Scientist: The target is YhcF, a GntR-family DNA-binding transcriptional regulator from Bacillota. Its sequence, possibly just one domain, is: MKSALDSNRPIYLQIKEAIEEDILNGRLAPEEQIPSNSQLVSHYNINPVTVLKGINLLVDEGIIFKKRGLGMYVSPDAPEKLKRRFSGAFFQEHVEPLTALAKPLGFTLREIHEMIDSAWKGEKK

The starting design is a 69-residue minibinder: STPAEDAFLVLEQEIEEPGYEPKSLEDVRKIAKRLVKELAKNPNYRKIFDKVSPEEMEEIYKELLKEFQ

Co-folded model of the target and the binder:
Amino acid sequence: MKSALDSNRPIYLQIKEAIEEDILNGRLAPEEQIPSNSQLVSHYNINPVTVLKGINLLVDEGIIFKKRGLGMYVSPDAPEKLKRRFSGAFFQEHVEPLTALAKPLGFTLREIHEMIDSAWKGEKK
Amino acid sequence: STPAEDAFLVLEQEIEEPGYEPKSLEDVRKIAKRLVKELAKNPNYRKIFDKVSPEEMEEIYKELLKEFQ
């Protein structure tokens, strides 16, 4: 679980994203119990309503579900849902900004390709 | 949101006992008071509940009961 929150972004979104990241990366498996609301409140030392807001977004999106009397659990299809959402947003969130910056800086498409190839191989520049 | 609204949201989410379905306002009061006592051990929860009057808590119990009907 993410250990620190960025004060410049809405806390409830960061709680939502921390759980999504753990699911996407396999740290939380389908049907596994996630930390309780009170555990999250204690871990981050934050307002319980803020935790609930983030949790309720995950419930509304079908990423987690409640088992009455037991707590919150990762939905069976959550990893696939998240993978599709993050992949579907990849162009707008990462590729478009890359090209929008690269063109005014004078990079050619070939130079960007070479930079991407280097990054994919783990080379530092 | 007000302290009473916040308290309702917290209790609404936390009010769970396996196999228990409260049938009366008194059942809800018992469960909610137990939950408040446990949650208020944490200052973040205590800050919310400390700001809610007994009259407001009674209205919260009535609203919680509706969720089991």

Where do the two meet?

Colleague: The target offers a largely hydrophobic patch of V41, P48, V49 and L52, bordered by polar N37, S38, S42 and N45. It also presents a stretch from K66 to M72, with positive charges at K66 and R68 and accessible backbone around G69. The binder's first helix reaches target V49, L52 and that stretch, while binder N44, Y45 and I48, in the third helix, gather around target P48. Every structure and every effect on binding here is computed rather than measured.

Scientist: Does Q13→H make the binder stick better to the target?

Colleague: Yes, it is predicted to improve binding. Binder Q13, in the first helix, rests against target L52 and has a backbone hydrogen bond to target K66. Histidine gives up that bond but lies against both N37 and L52 of the target. Nearby, binder E17 gains contact with target G71, and binder E14 loses its hydrogen bond to target N37. A flat, polar ring may suit a spot between an amide and a hydrocarbon side chain. This design becomes the baseline.

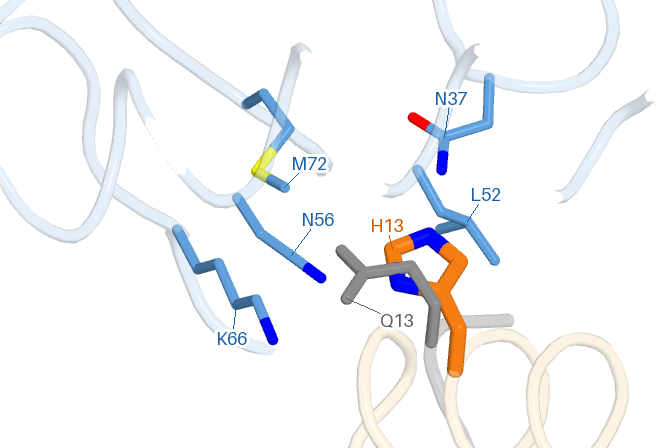
Q13→H beside target N37, L52, N56, K66 and M72, with the old side chain gray, the new one orange and target residues blue. The close-ups each come from a single predicted structure, whose polar contacts are dashed; the text goes by what most predictions agree on, which may be fewer bonds.

Scientist: Would ordering E16→D + P18→G give me a better binder than I have now?

Colleague: Yes, a better one is predicted. At the end of the binder's first helix, E16 forms a salt bridge with target K66. The shorter aspartate pairs with both K66 and R68, and its backbone hydrogen-bonds to that of target G69. Binder Y20 adds a backbone hydrogen bond to target R68. Binder position 18 only grazes the target either way, but replacing rigid proline with glycine may let the chain settle against the target loop. The swaps come together, so neither takes sole credit, and both join the baseline.

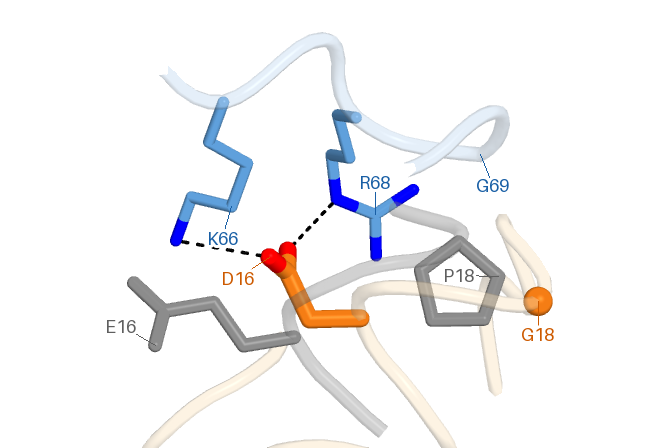
E16→D + P18→G with target K66, R68 and G69.

Scientist: Is the D16→T + E17→D variant going to bind the target worse?

Colleague: No, it is expected to bind about equally. Threonine loses the salt bridges to target K66 and R68 but keeps the backbone bond to G69. Binder E17 has backbone bonds to target G69 and L70 and touches G71, whereas aspartate only brushes them. Binder N44 gains contact with target P48, though the contacts don't readily explain why the losses cost so little. The baseline stays.

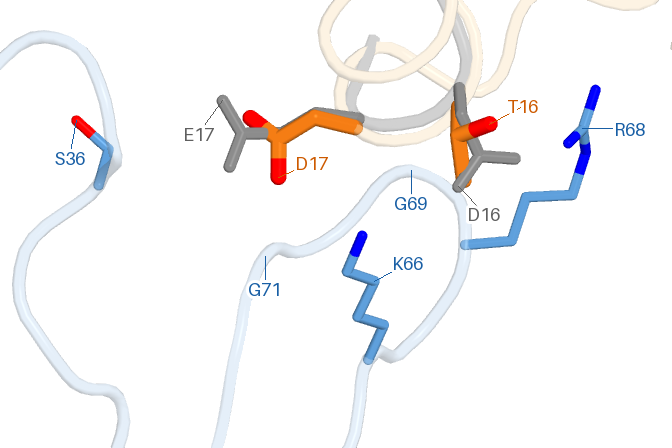
D16→T + E17→D with target S36, K66, R68, G69 and G71.

Scientist: Does I60→V tighten the binder's hold?

Colleague: No, predicted binding stays roughly where it is. Position 60, in the binder's fourth helix, has no lasting contact with the target as either residue, so trimming a carbon plausibly matters little. Elsewhere, binder Y45 gains a hydrogen bond to the backbone of target S38, and binder D16 sits less snugly against target R68. The swap isn't kept.

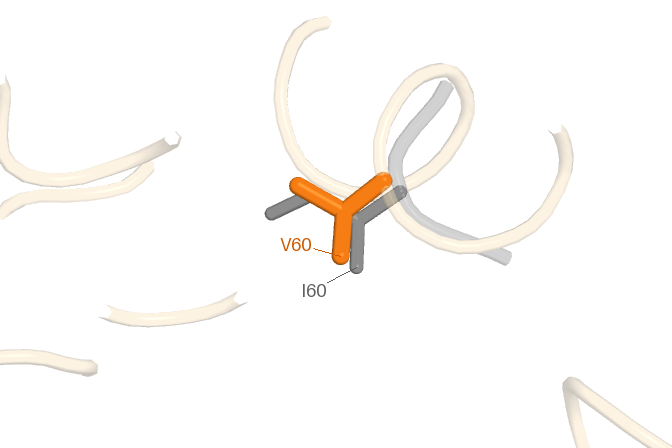
I60→V, with no target residue near enough to draw.

Scientist: Would Y45→W give me a better binder?

Colleague: No, a worse one, by the prediction. Tryptophan lies against the same target residues as tyrosine: S38, V41 and P48. Across the interface, however, binder D16 loses its salt bridge to target K66 and its close fit against K66 and R68, while binder H13 picks up target M72. The larger ring may shift how the whole binder sits. The baseline keeps Y45.

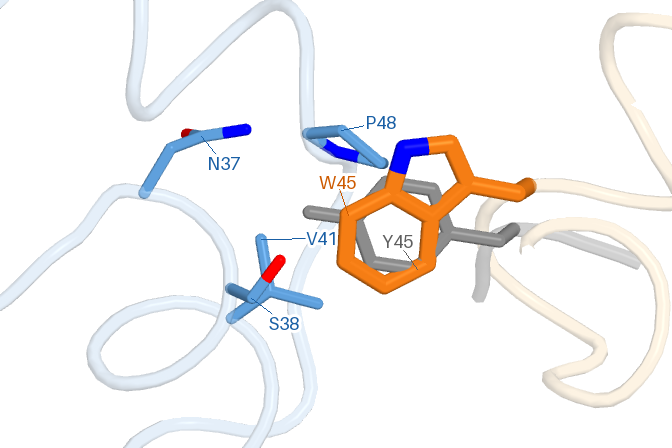
Y45→W with target N37, S38, V41 and P48.

Scientist: Is D16→Y going to bind worse?

Colleague: No, about equally in the model. Tyrosine cannot form the aspartate's salt bridges, but it still lies along target K66 and R68 and keeps the backbone bond to G69. Binder Y45 also gains a hydrogen bond to the backbone of target S38. This suggests that negative charge at binder position 16 is dispensable. With no gain, D16 stays.

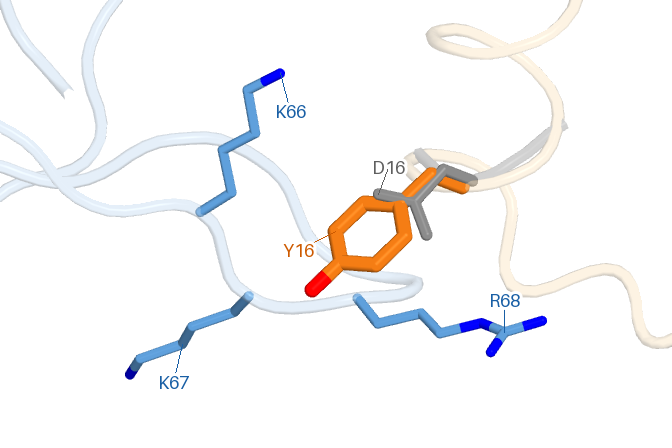
D16→Y with target K66, K67 and R68.

Scientist: Does E14→A + E21→K make the binder stick better?

Colleague: No, computed binding hardly moves. Binder E14, in the first helix, only skims target N37, and alanine has no stable contact. Binder loop position 21 stays at the fringe of target R68 with either charge, perhaps too loosely placed for repulsion to matter. Binder E17 also slips off target G71. Neither swap is carried forward.

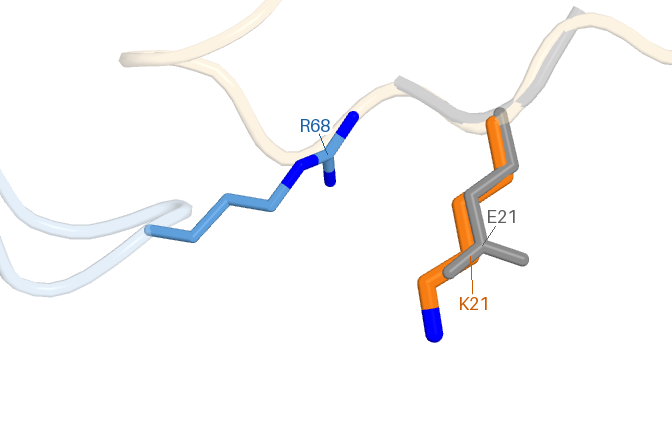
E21→K with target R68.

Scientist: Would ordering H13→I + Y45→V get me a better binder?

Colleague: No, the prediction is for a far worse one. In the baseline, binder H13 covers target N37 and L52, and binder Y45 covers target S38, V41 and P48. With both rings replaced by branched aliphatic side chains, the binder can't be placed reliably, so there are no new contacts to read. Weakening both sites at once is a plausible cause, but the blame can't be divided. The baseline stands.

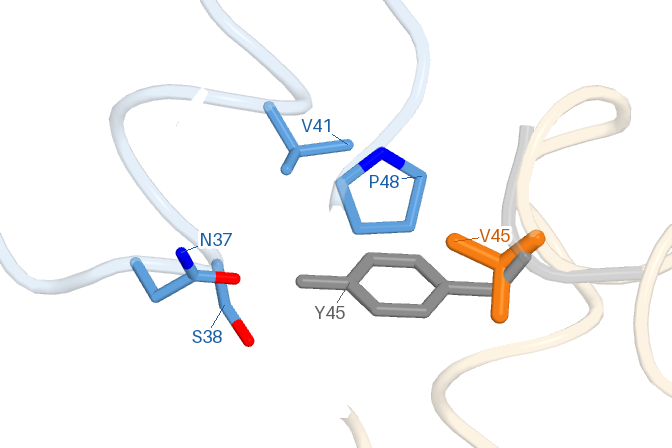
Y45→V with target N37, S38, V41 and P48.

Scientist: Will the E21→D variant bind the target worse?

Colleague: No, its modelled binding is about equal. The glutamate in this binder loop scarcely reaches target R68, and the shorter aspartate makes no consistent contact. There seems to be little to lose here, and E21 remains.

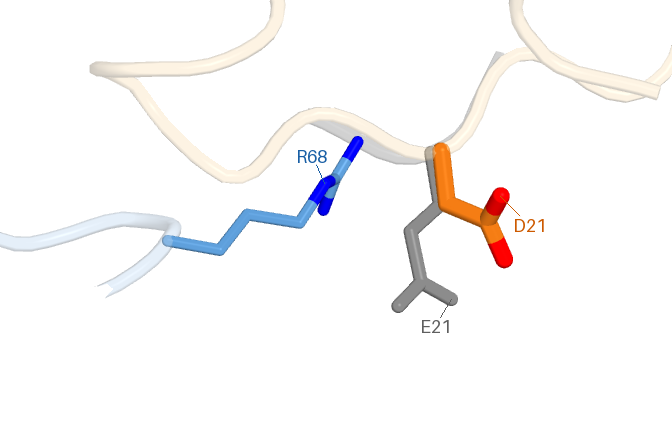
E21→D with target R68.

Scientist: Does D6→W + V10→I improve binding?

Colleague: No, it makes predicted binding worse. Both sit in the binder's first helix. Tryptophan leans on target V49, as the aspartate does. Binder V10 lightly touches target P48, V49 and L52, while isoleucine presses against P48 and V49. More hydrophobic contact looks attractive, so the contacts alone don't explain the decline, though the added bulk might crowd the helix. Both swaps are dropped.

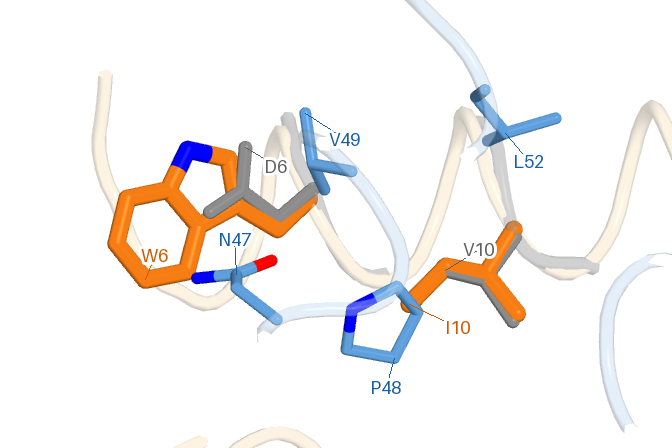
D6→W + V10→I with target N47, P48, V49 and L52.

Scientist: Would E17→K + N44→V be a better binder to order?

Colleague: No, it is expected to be much worse. Lysine keeps the backbone bond to target L70 but loses the one to G69 and the contact with G71, and it brings positive charge toward an already positive stretch. In the third helix, binder N44 fits against target V41 and I46 and hydrogen-bonds to N45. Valine touches V41 and N45, but its side chain cannot hydrogen-bond. Binder V10 gains contact with target P48. Either swap or both could be responsible, and neither is kept.

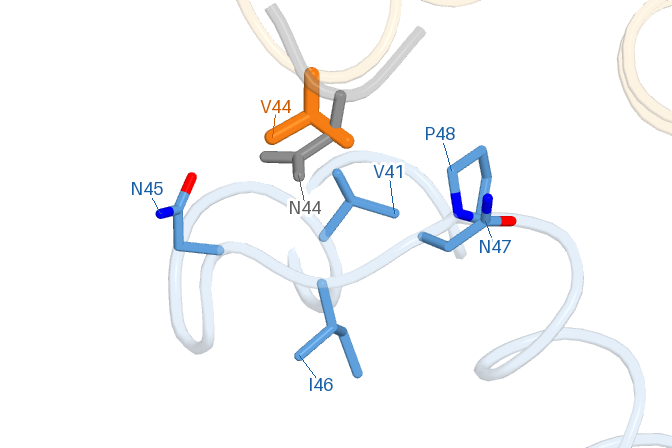
N44→V with target V41, N45, I46, N47 and P48.

Scientist: Is N42→H + F68→Y going to bind worse?

Colleague: Yes, worse in the prediction. Binder loop position 42 hydrogen-bonds to target S42 as either residue. In the fourth helix, binder F68 lies against target R68, which tyrosine hardly reaches. Binder D16 also loosens from target R68, and binder N44 from target V41. In exchange, binder E21 forms a salt bridge with target R68, and binder N44 bonds to the backbone of target I46. The new polar contacts apparently don't repay the lost packing, though neither swap is tested alone. The baseline is unchanged.

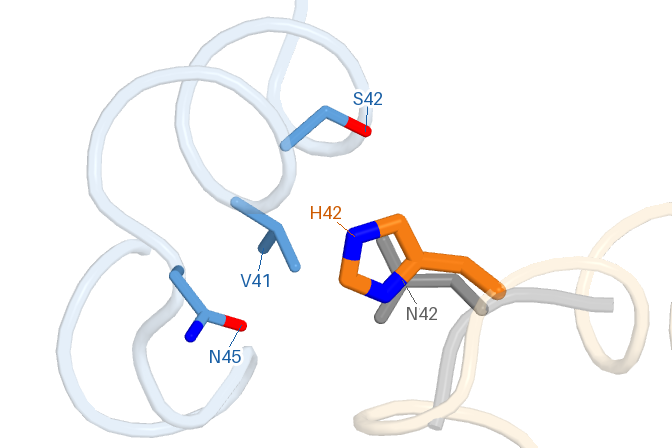
N42→H with target V41, S42 and N45.

Scientist: Does I15→E + D16→A make it stick better?

Colleague: No, modelled binding stays about level. Binder position 15, in the first helix, only grazes target R68 before and after. Alanine at 16 gives up the salt bridges and packing with target K66 and R68, yet the backbone bond to G69 survives, and binder H13 gains contact with target M72. Again, the backbone at 16 seems to matter more than the side chain. Neither swap enters the baseline.

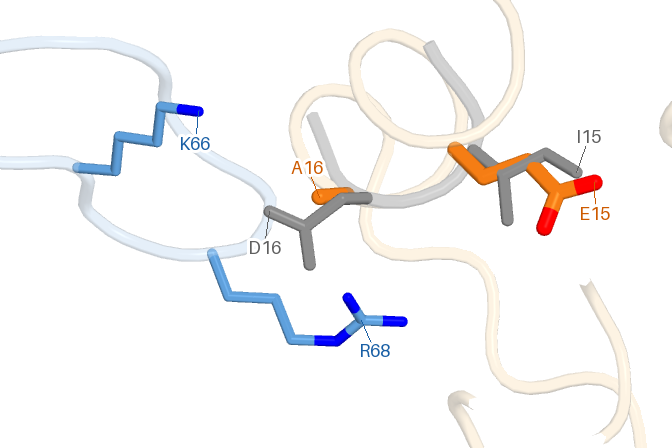
I15→E + D16→A with target K66 and R68.

Scientist: Would ordering L9→F + Y45→W improve on what I have?

Colleague: No, it gives a far worse binder in the model. Binder L9, in the first helix, just brushes target V49 and L52, whereas phenylalanine presses on both and on N56. Tryptophan keeps the tyrosine's target partners, S38, V41 and P48, but binder N42 loses its hydrogen bond to target S42. Since Y45→W alone does less damage, phenylalanine seems to add harm in this pairing, perhaps because both enlarged side chains can't be seated together. Both are discarded.

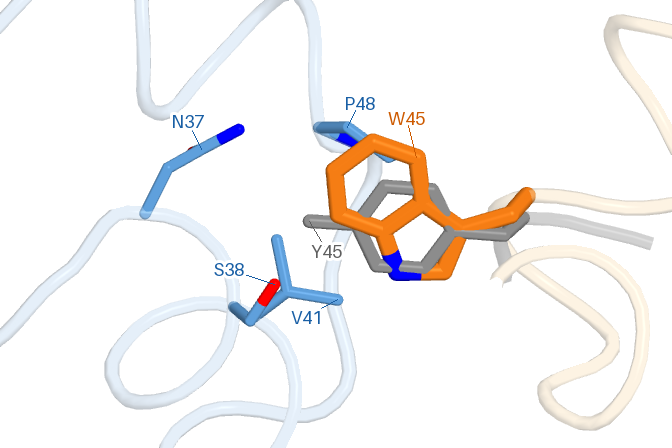
Y45→W with target N37, S38, V41 and P48.

Scientist: Is E17→S going to bind the target worse?

Colleague: No, it is predicted to bind about equally. Serine only skims target G69 and L70, without the glutamate's backbone bonds to them or its contact with G71. Those contacts therefore appear dispensable, so their loss alone is unlikely to explain the result for E17→K + N44→V. The baseline keeps E17.

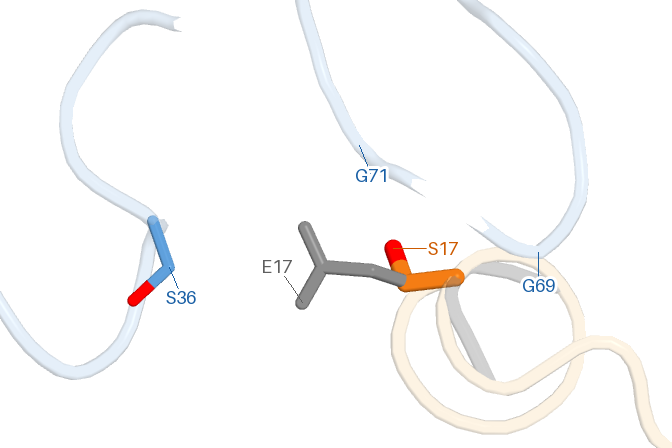
E17→S with target S36, G69 and G71.

Scientist: Does H13→N + D16→E strengthen binding?

Colleague: No, expected binding is roughly unchanged. Asparagine keeps contact with target L52 but not N37. Glutamate holds the backbone bond to target G69 without the salt bridges, and binder E17 loses contact with target G71. Restoring the original glutamate at no clear cost hints that P18→G matters in the earlier gain, although the accompanying swap at 13 leaves that uncertain. The baseline holds.

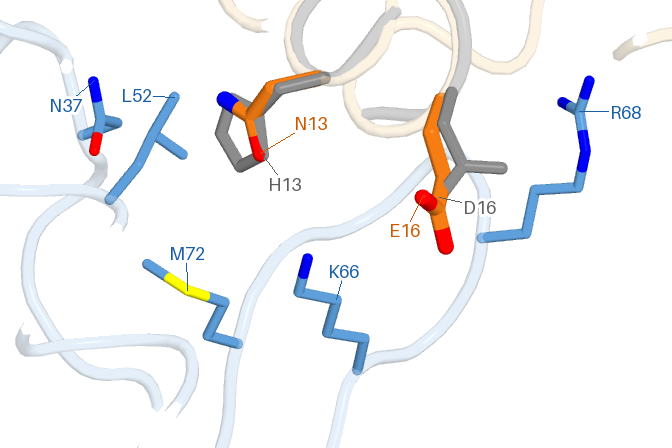
H13→N + D16→E with target N37, L52, K66, R68 and M72.

Scientist: Which design is best overall?

Colleague: The one carrying Q13→H + E16→D + P18→G. It is predicted to bind far better than the start, with a confidently modelled interface. Its sequence is: STPAEDAFLVLEHEIDEGGYEPKSLEDVRKIAKRLVKELAKNPNYRKIFDKVSPEEMEEIYKELLKEFQ

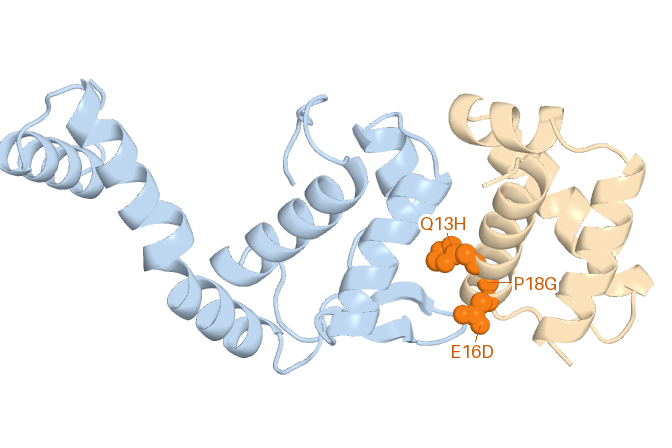
The whole final complex, with the target pale blue, the binder pale orange and the swaps Q13→H + E16→D + P18→G as orange spheres.

Scientist: So what does this target want from a binder?

Colleague: The predictions favor moderately sized rings on the hydrophobic patch and its polar rim: binder H13 against target N37 and L52, and binder Y45 against target S38, V41 and P48. Histidine beats glutamine at 13, though asparagine is tolerated in one pairing, and tyrosine beats tryptophan at 45. Around them, the best design has binder N42 and N44 hydrogen-bonding to target S42 and N45, with binder D6, I48 and F68 resting on target V49, P48 and R68, respectively.

They also favor a binder backbone that meets target G69 at position 16, probably helped by glycine at 18. The side chain at 16 can vary widely, serine serves at 17, and the swaps tried at binder 14, 15, 21 and 60 make little difference.

They disfavor extra bulk at binder 45, alone or with 9, and at 6 and 10 together. They also count against replacing both rings at 13 and 45 with aliphatic side chains, against E17→K + N44→V, and against N42→H + F68→Y. On this surface, predicted binding seems to depend more on how well the binder sits than on larger side chains or additional salt bridges.